Our target was a DUF2283 domain-containing protein from Nocardioidaceae, possibly just one domain of it: MTYDSEANAAYVYLIDSIAPGQVASTQVADIPLDMASINVDFDADDRVLGIEILGVDRILRAETVDAAQDITGHD

Its site combined several strands with neighboring loops, offering hydrophobic side chains, acidic ones and exposed backbone. We started from this antibody Fv, numbered sequentially along each chain: VH: EVQLVESGGGLVQPGGSLRLSCAASGYNFRDLVINWVRQAPGKGLEWVGWIDAGDGEKTYAADFKRRFTFSLDTSKSTAYLQMNSLRAEDTAVYYCAKFFTRPSGKESPRPVWGQGTLVTVSS VL: DIQMTQSPSSLSASVGDRVTITCSASQDIRKELNWYQQKPGKAPKVLIYFGKILLSGVPSRFSGSGSGTDFTLTISSLQPEDFATYYCQQDYSPPYTFGQGTKVEIK

Structure prediction before any mutation:
Amino acid sequence: MTYDSEANAAYVYLIDSIAPGQVASTQVADIPLDMASINVDFDADDRVLGIEILGVDRILRAETVDAAQDITGHD
Amino acid sequence: EVQLVESGGGLVQPGGSLRLSCAASGYNFRDLVINWVRQAPGKGLEWVGWIDAGDGEKTYAADFKRRFTFSLDTSKSTAYLQMNSLRAEDTAVYYCAKFFTRPSGKESPRPVWGQGTLVTVSS
Amino acid sequence: DIQMTQSPSSLSASVGDRVTITCSASQDIRKELNWYQQKPGKAPKVLIYFGKILLSGVPSRFSGSGSGTDFTLTISSLQPEDFATYYCQQDYSPPYTFGQGTKVEIK
Repeated sequence: MTYDSEANAAYVYLIDSIAPGQVASTQVADIPLDMASINVDFDADDRVLGIEILGVDRILRAETVDAAQDITGHD
Repeated sequence: EVQLVESGGGLVQPGGSLRLSCAASGYNFRDLVINWVRQAPGKGLEWVGWIDAGDGEKTYAADFKRRFTFSLDTSKSTAYLQMNSLRAEDTAVYYCAKFFTRPSGKESPRPVWGQGTLVTVSS
Repeated sequence: DIQMTQSPSSLSASVGDRVTITCSASQDIRKELNWYQQKPGKAPKVLIYFGKILLSGVPSRFSGSGSGTDFTLTISSLQPEDFATYYCQQDYSPPYTFGQGTKVEIK
């Protein structure tokens, strides 16, 4: 899992890497989250590529964030 | 970190031309999508268009595509906005910007705006 | 093109007031809505993306809500540094249009 503190966001990769254009669709979880969102990325064959977690400070435990790869400012 | 600096603004007569520059530093230029946004004095923000510095793909807002052209000089890490047939209503501060993108993209999510450059079109 | 309509165009408020600004899109933009703050002589600064997600360093008194066509920015207790012009912007489909802005002034 990667974490970007500036964007307040994390990403859980279910494959080793995601190539440009590989994400064909993104589905937002139908859950009433306050200032947070959980989104799922799919390829063109409707296979899950990863999970995008927005509003990390609202919905992830600090221990979970500490275990993530911090990519803040990584360009 | 990415920094964007606009230049080339100034006073120009109606019907004239002007080229604005957007110099990028502190980032891999080919990974940037450069947006141009203008703001007339006392008015709101207006999106002009964008150019992808990686492949040169570009999109213009409809009102500008006949008179404005984007280009790149990758050796100078610079994007250009060529403005032709200028009118009084083109008077504005022109910004170049990297917009926020969500982290699942290829680009850094951090937004960056230049300081703006003033273009004044008057006779 | 997707039109973005903000309301109100301006408001006067006191420090400590709750301020609400609305933004309506002419068509469904899902959650692809950003909120910007701009102070005189400065470039705009993004506060909120994806309708409701605060960027780091943005005070928790700012909040965003909405999806589809109707979005709201709320400042729960206005501070002196919050007097500025606020813009919504959709990033769902080019052209990436802005609302006309809402000027928040001290009463």

All structures and binding effects were computed, not measured. Initially, light-chain CDR-L2 lay across target Met35 and Leu54, while heavy-chain CDR-H3 reached target Ala7, Tyr11 and Glu52. Each trial was compared with the parent, the best design so far.

Trial 1 changed heavy-chain glycine 26 to glutamate and phenylalanine 100 to isoleucine, with light-chain tyrosine 49 to proline and phenylalanine 50 to threonine. Predicted affinity was far lower, and no reliable pose emerged. In the parent, both light-chain rings lay against target Leu54, and Tyr49 hydrogen-bonded to the backbone of target Ala7. Losing those rings plausibly hurt, though no mutation was isolated.

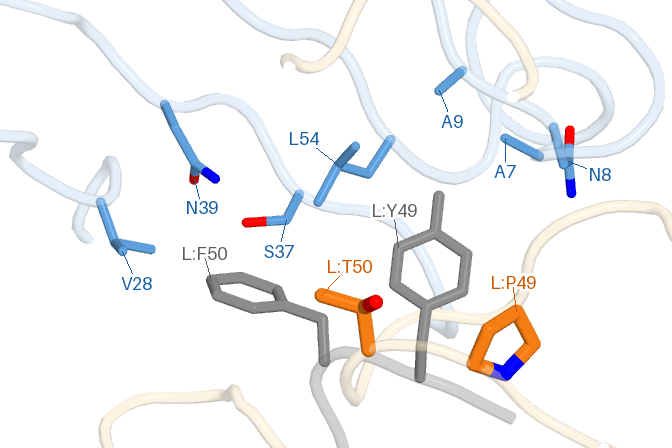
Light-chain tyrosine 49 to proline and phenylalanine 50 to threonine are overlaid on the parent's pose, old side chains gray and new orange, with target residues including Ala7, Val28 and Leu54 blue. Each close-up shows one of several predicted models, with close polar atoms joined by dashes; the text counts only contacts that most of the models share.

In trial 2, heavy-chain arginine 102 to aspartate and serine 108 to aspartate joined light-chain phenylalanine 50 to tyrosine and leucine 54 to arginine. The modelled interface deteriorated sharply, leaving the pose uncertain. Heavy-chain Arg102 had formed a salt bridge with target Glu52, so reversing its charge may have turned attraction into repulsion.

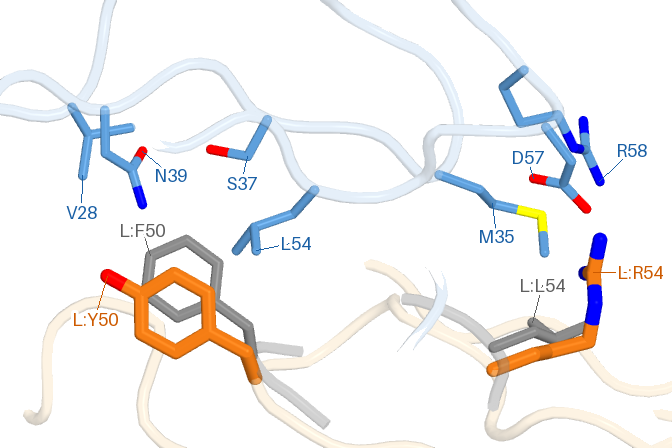
Light-chain phenylalanine 50 to tyrosine and leucine 54 to arginine are overlaid on the parent's pose near target Val28, Met35 and Leu54.

Trial 3 combined heavy-chain serine 104 to methionine with light-chain lysine 52 to alanine and isoleucine 53 to tyrosine, and was predicted to weaken binding greatly. The antibody could not be placed confidently. Light-chain Lys52 had hydrogen-bonded to the backbone of target Leu33 and Ala36, which alanine's side chain cannot do, but the other mutations may also have mattered.

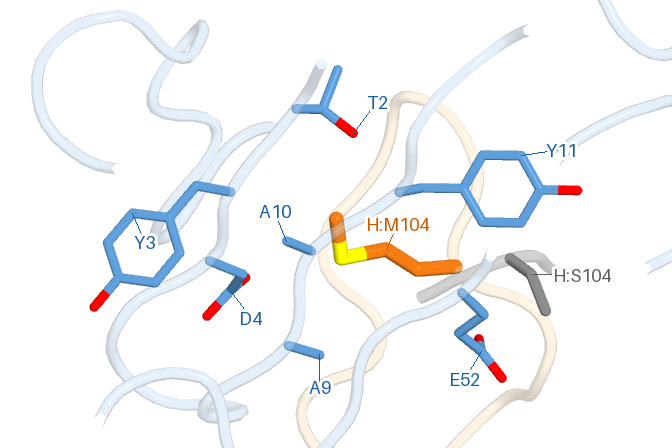
Heavy-chain serine 104 to methionine appears with target Asp4, Tyr11 and Glu52.

Trial 4 took heavy-chain phenylalanine 100 to tyrosine and arginine 110 to lysine, plus light-chain leucine 54 to tyrosine. Predicted affinity fell steeply. The original residues had met target Ala7, Glu6 and Met35, respectively. Perhaps the tyrosines fitted those nonpolar contacts poorly, but without a dependable pose the cause stayed unclear.

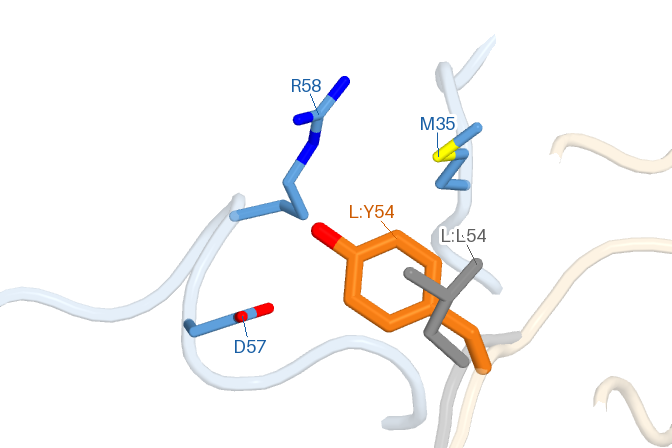
Light-chain leucine 54 to tyrosine appears with target Met35, Asp57 and Arg58.

Trial 5 changed heavy-chain tyrosine 27 to leucine, serine 108 to asparagine and arginine 110 to lysine, along with light-chain isoleucine 53 to threonine. The modelled interface deteriorated. Light-chain Ile53 had covered target Ala36, Leu54 and Gly55, whereas the smaller, more polar threonine reached only Leu54. Heavy-chain Lys110 touched target Glu6 without the former salt bridge. Such losses apparently outweighed a new contact between heavy-chain Leu27 and target Asp75.

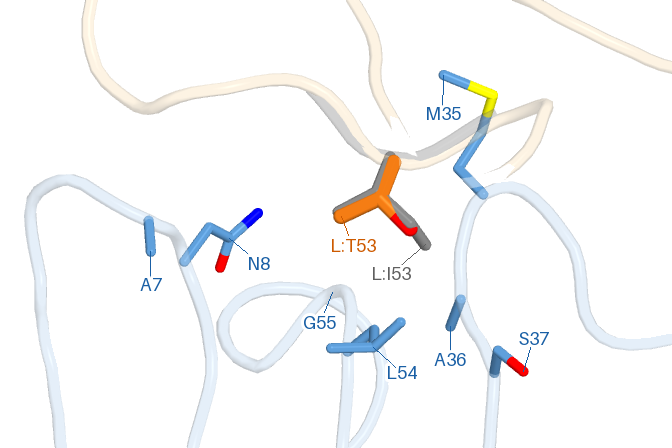
Light-chain isoleucine 53 to threonine appears with target Ala36, Leu54 and Gly55.

Trial 6 made light-chain isoleucine 53 to tyrosine alone, and predicted affinity was far lower. No trustworthy pose remained. The ring was probably too bulky for isoleucine's place against target Ala36, Leu54 and Gly55, which could also account for trial 3.

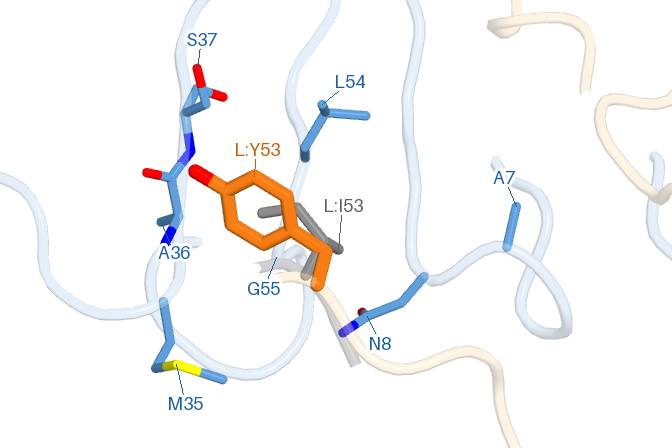
Light-chain isoleucine 53 to tyrosine is shown beside target Ala36, Leu54 and Gly55.

In trial 7, light-chain isoleucine 53 to tyrosine came with heavy-chain arginine 102 to lysine, serine 104 to aspartate and serine 108 to histidine. The modelled interface deteriorated severely, and the pose was again unresolved. Altering heavy-chain residues that had faced target Glu52, Tyr11 and His74 evidently did not compensate for the tyrosine.

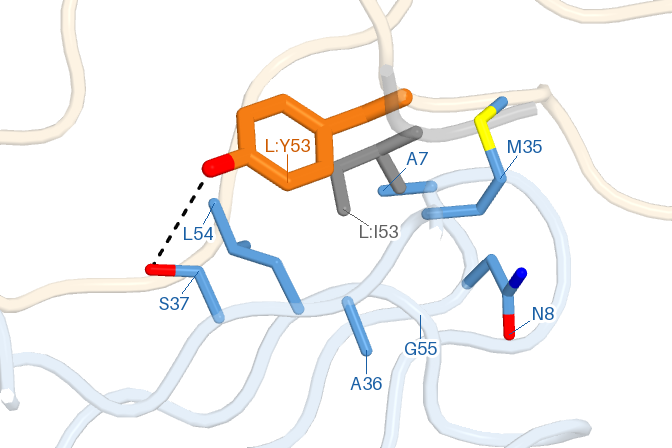
Light-chain isoleucine 53 to tyrosine is drawn among target Met35, Ala36 and Leu54.

Trial 8, light-chain leucine 55 to tyrosine, was predicted to weaken binding. The ring kept leucine's contact with target Ala7 and added Glu6, while heavy-chain Lys106 lost target Pro20. These contacts did not clearly explain the result.

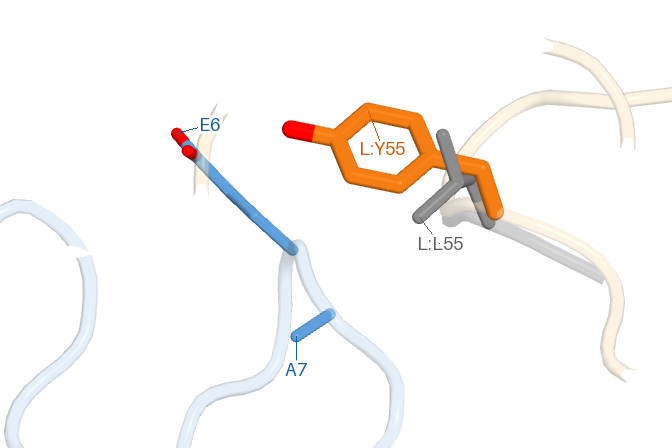
Light-chain leucine 55 to tyrosine appears with target Glu6 and Ala7.

Trial 9 changed light-chain tyrosine 49 to glutamine, and predicted affinity dropped sharply. This framework position kept its hydrogen bond to the backbone of target Ala7 and its contact with target Leu54, but no longer packed against Ala7. Contacts elsewhere shifted too. The ring's broad surface seemed to matter beyond the hydrogen bond.

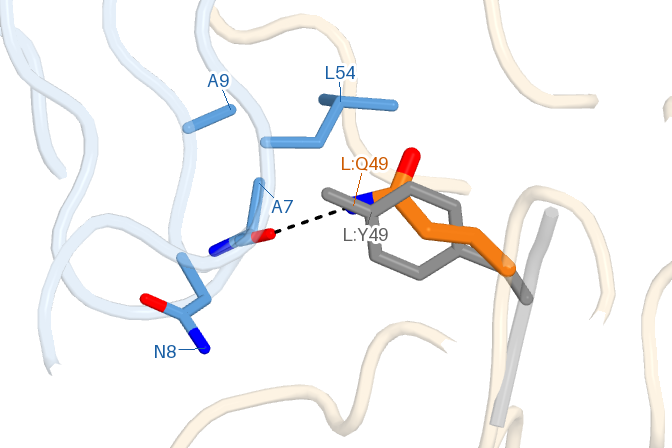
Light-chain tyrosine 49 to glutamine is shown with target Ala7 and Leu54.

With trial 10, light-chain lysine 31 to phenylalanine, the modelled interface improved. Both residues rested against target Val28, but a nonpolar ring probably suited valine better than a flexible, charged chain did. Although heavy-chain Lys106 lost target Pro20, this variant replaced the starting design as the parent.

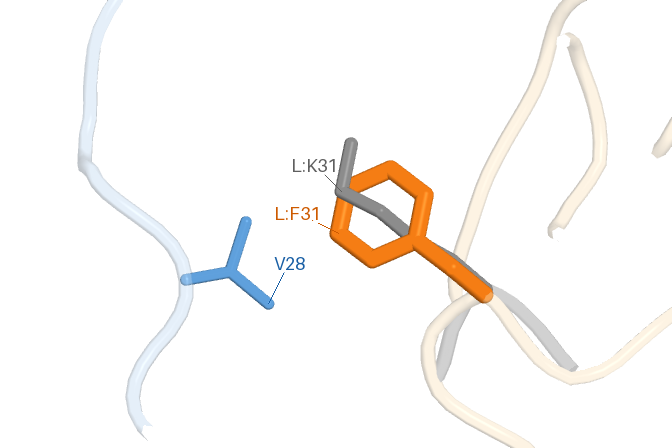
Light-chain lysine 31 to phenylalanine appears beside target Val28.

Trial 11 changed heavy-chain proline 103 to methionine, glycine 105 to histidine, proline 109 to alanine and arginine 110 to alanine. Predicted affinity was higher, and all four were carried forward. Pro103 had touched target Ala9, whereas Met103 spread across Tyr3, Asp4, Ala9, Ala10, Tyr11 and Glu52, its backbone hydrogen-bonding to Tyr13 and Glu52.

Heavy-chain Ala109 traded proline's packing for a backbone hydrogen bond to target Asp4. Heavy-chain Ala110 kept target Glu6 and added Ala7, while heavy-chain His105 lost glycine's backbone bond to target Tyr13. Replacing prolines frees backbone amides to donate hydrogen bonds, which may have helped alongside methionine's reach, though the gain belonged to the set.

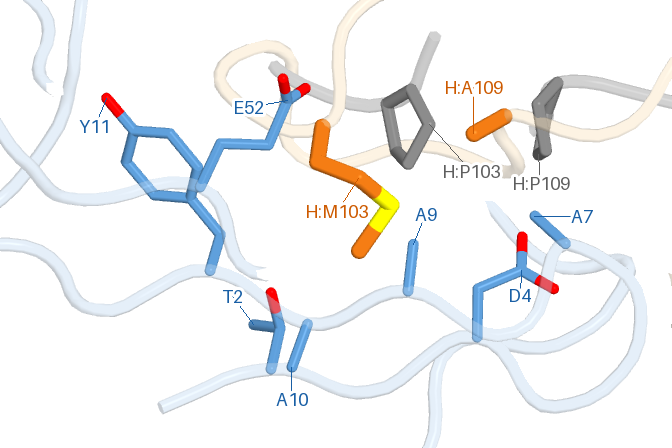
Heavy-chain proline 103 to methionine and proline 109 to alanine appear with target Asp4, Ala9, Tyr11 and Glu52.

Trial 12 combined heavy-chain glutamate 107 to alanine and serine 108 to asparagine with light-chain leucine 55 to arginine. Predicted affinity was lower. Heavy-chain Asn108 lacked serine's hydrogen bonds to target Asp4 and His74, and light-chain Arg55 gave up target Ala7, only grazing Glu6. Those losses likely outweighed any relief from removing a negative charge near target Asp75.

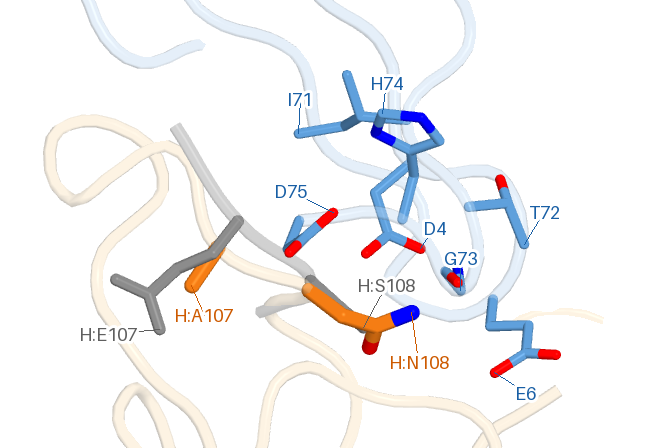
Heavy-chain glutamate 107 to alanine and serine 108 to asparagine appear with target Asp4, His74 and Asp75.

Trial 13 changed heavy-chain tyrosine 27 to phenylalanine, with light-chain tyrosine 49 to lysine and leucine 55 to lysine. Together they were predicted to weaken binding greatly. Neither lysine packed against target Ala7, although Lys49 kept the hydrogen bond, again suggesting a need for nonpolar cover there. Heavy-chain Phe27 also lost tyrosine's contacts with target His74 and Asp75.

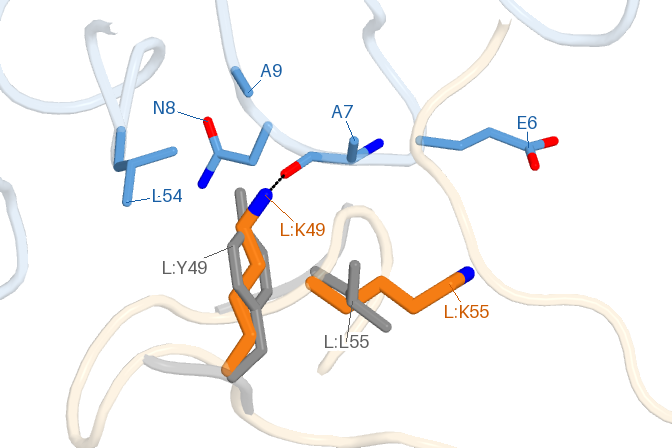
Light-chain tyrosine 49 to lysine and leucine 55 to lysine appear with target Glu6, Ala7 and Leu54.

Trial 14, light-chain phenylalanine 31 to tyrosine, left predicted affinity about the same. Either ring lay against target Val28, so the hydroxyl seemed to add little. The parent kept phenylalanine.

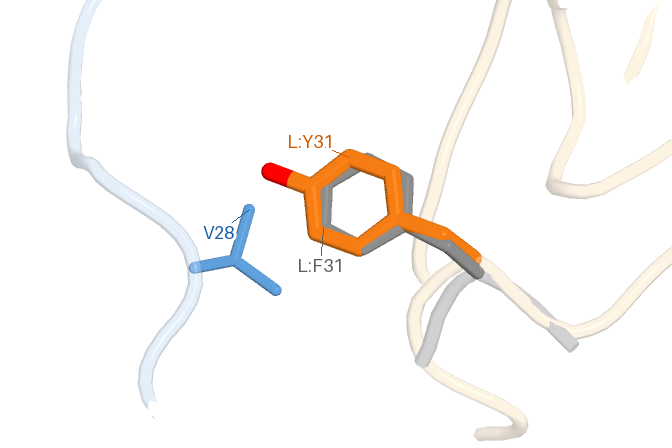
Light-chain phenylalanine 31 to tyrosine is shown beside target Val28.

In trial 15, heavy-chain methionine 103 to leucine, the modelled interface deteriorated. Leucine retained most contacts but lost target Tyr3 and Glu52, including the backbone hydrogen bond to the latter. Methionine's longer, unbranched chain presumably fitted these strands better.

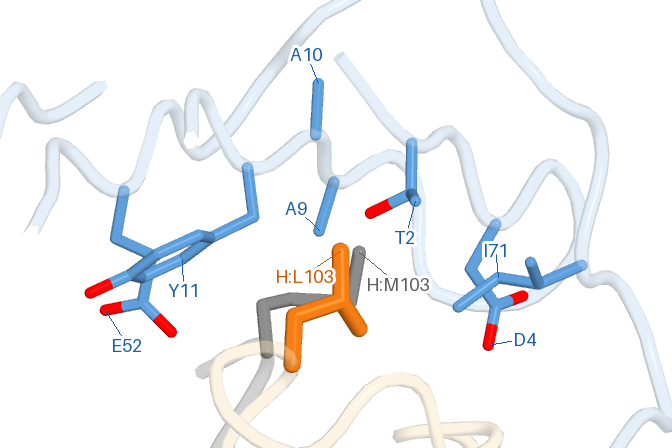
Heavy-chain methionine 103 to leucine appears with target Asp4, Tyr11 and Glu52.

Trial 16 changed heavy-chain phenylalanine 100 to valine, lysine 106 to glycine and glutamate 107 to glutamine. It was predicted to strengthen binding and became the parent. Neutral Gln107 settled against target Asp75, plausibly relieving glutamate's repulsion. Gly106 exchanged lysine's packing against target Thr2 and Tyr13 for a backbone hydrogen bond to Tyr13. Position 100 had no stable contact in either design, and the individual contributions remained unknown.

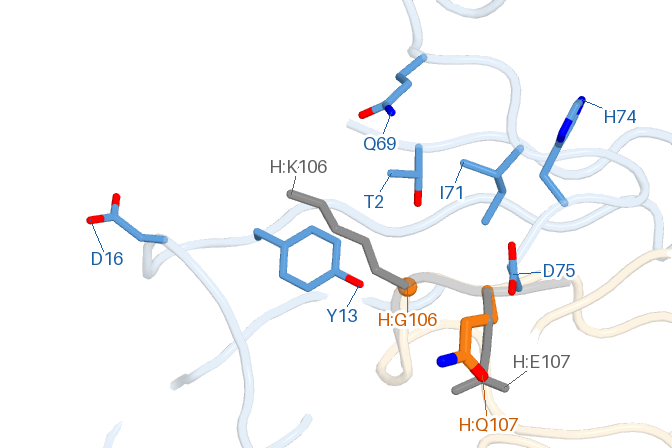
Heavy-chain lysine 106 to glycine and glutamate 107 to glutamine appear with target Thr2, Tyr13 and Asp75.

The best design overall carried the mutations of trials 10, 11 and 16, with predicted affinity far higher than at the start: VH: EVQLVESGGGLVQPGGSLRLSCAASGYNFRDLVINWVRQAPGKGLEWVGWIDAGDGEKTYAADFKRRFTFSLDTSKSTAYLQMNSLRAEDTAVYYCAKFVTRMSHGQSAAPVWGQGTLVTVSS VL: DIQMTQSPSSLSASVGDRVTITCSASQDIRFELNWYQQKPGKAPKVLIYFGKILLSGVPSRFSGSGSGTDFTLTISSLQPEDFATYYCQQDYSPPYTFGQGTKVEIK

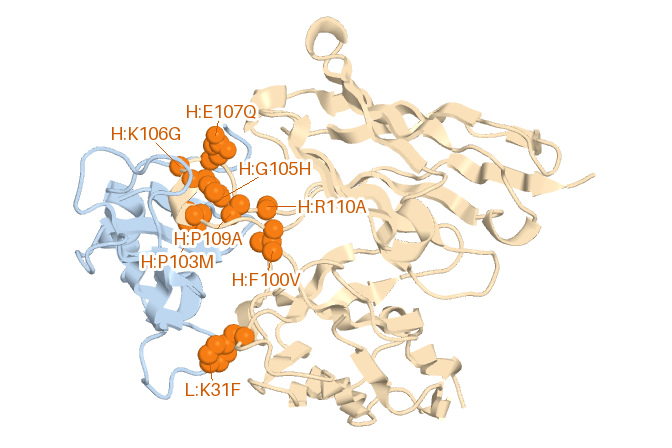
The whole final complex is shown with the target pale blue, the binder pale orange and the mutated side chains as orange spheres.

So what did this target want? On the light chain, the predictions favored an aromatic ring at 31 against target Val28, Tyr49 and Leu55 around target Ala7, and Ile53 against target Ala36, Leu54 and Gly55. Light-chain Phe50, Lys52 and Leu54 also stayed in the interface, though none was tested alone.

On the heavy chain, they favored flexible, hydrophobic Met103 across the strands. With less certainty, they favored positive Arg102 beside target Asp41 and Glu52, a neutral residue at 107, Ser108 bonding to target Asp4, and small residues at 106 and 109 with backbones available for hydrogen bonds.

The predictions argued against tyrosine at light-chain 53 or 55 and against losing the ring at light-chain 49. More tentatively, they discouraged charged side chains against target Ala7 and acidic ones facing target Glu52 or Asp75.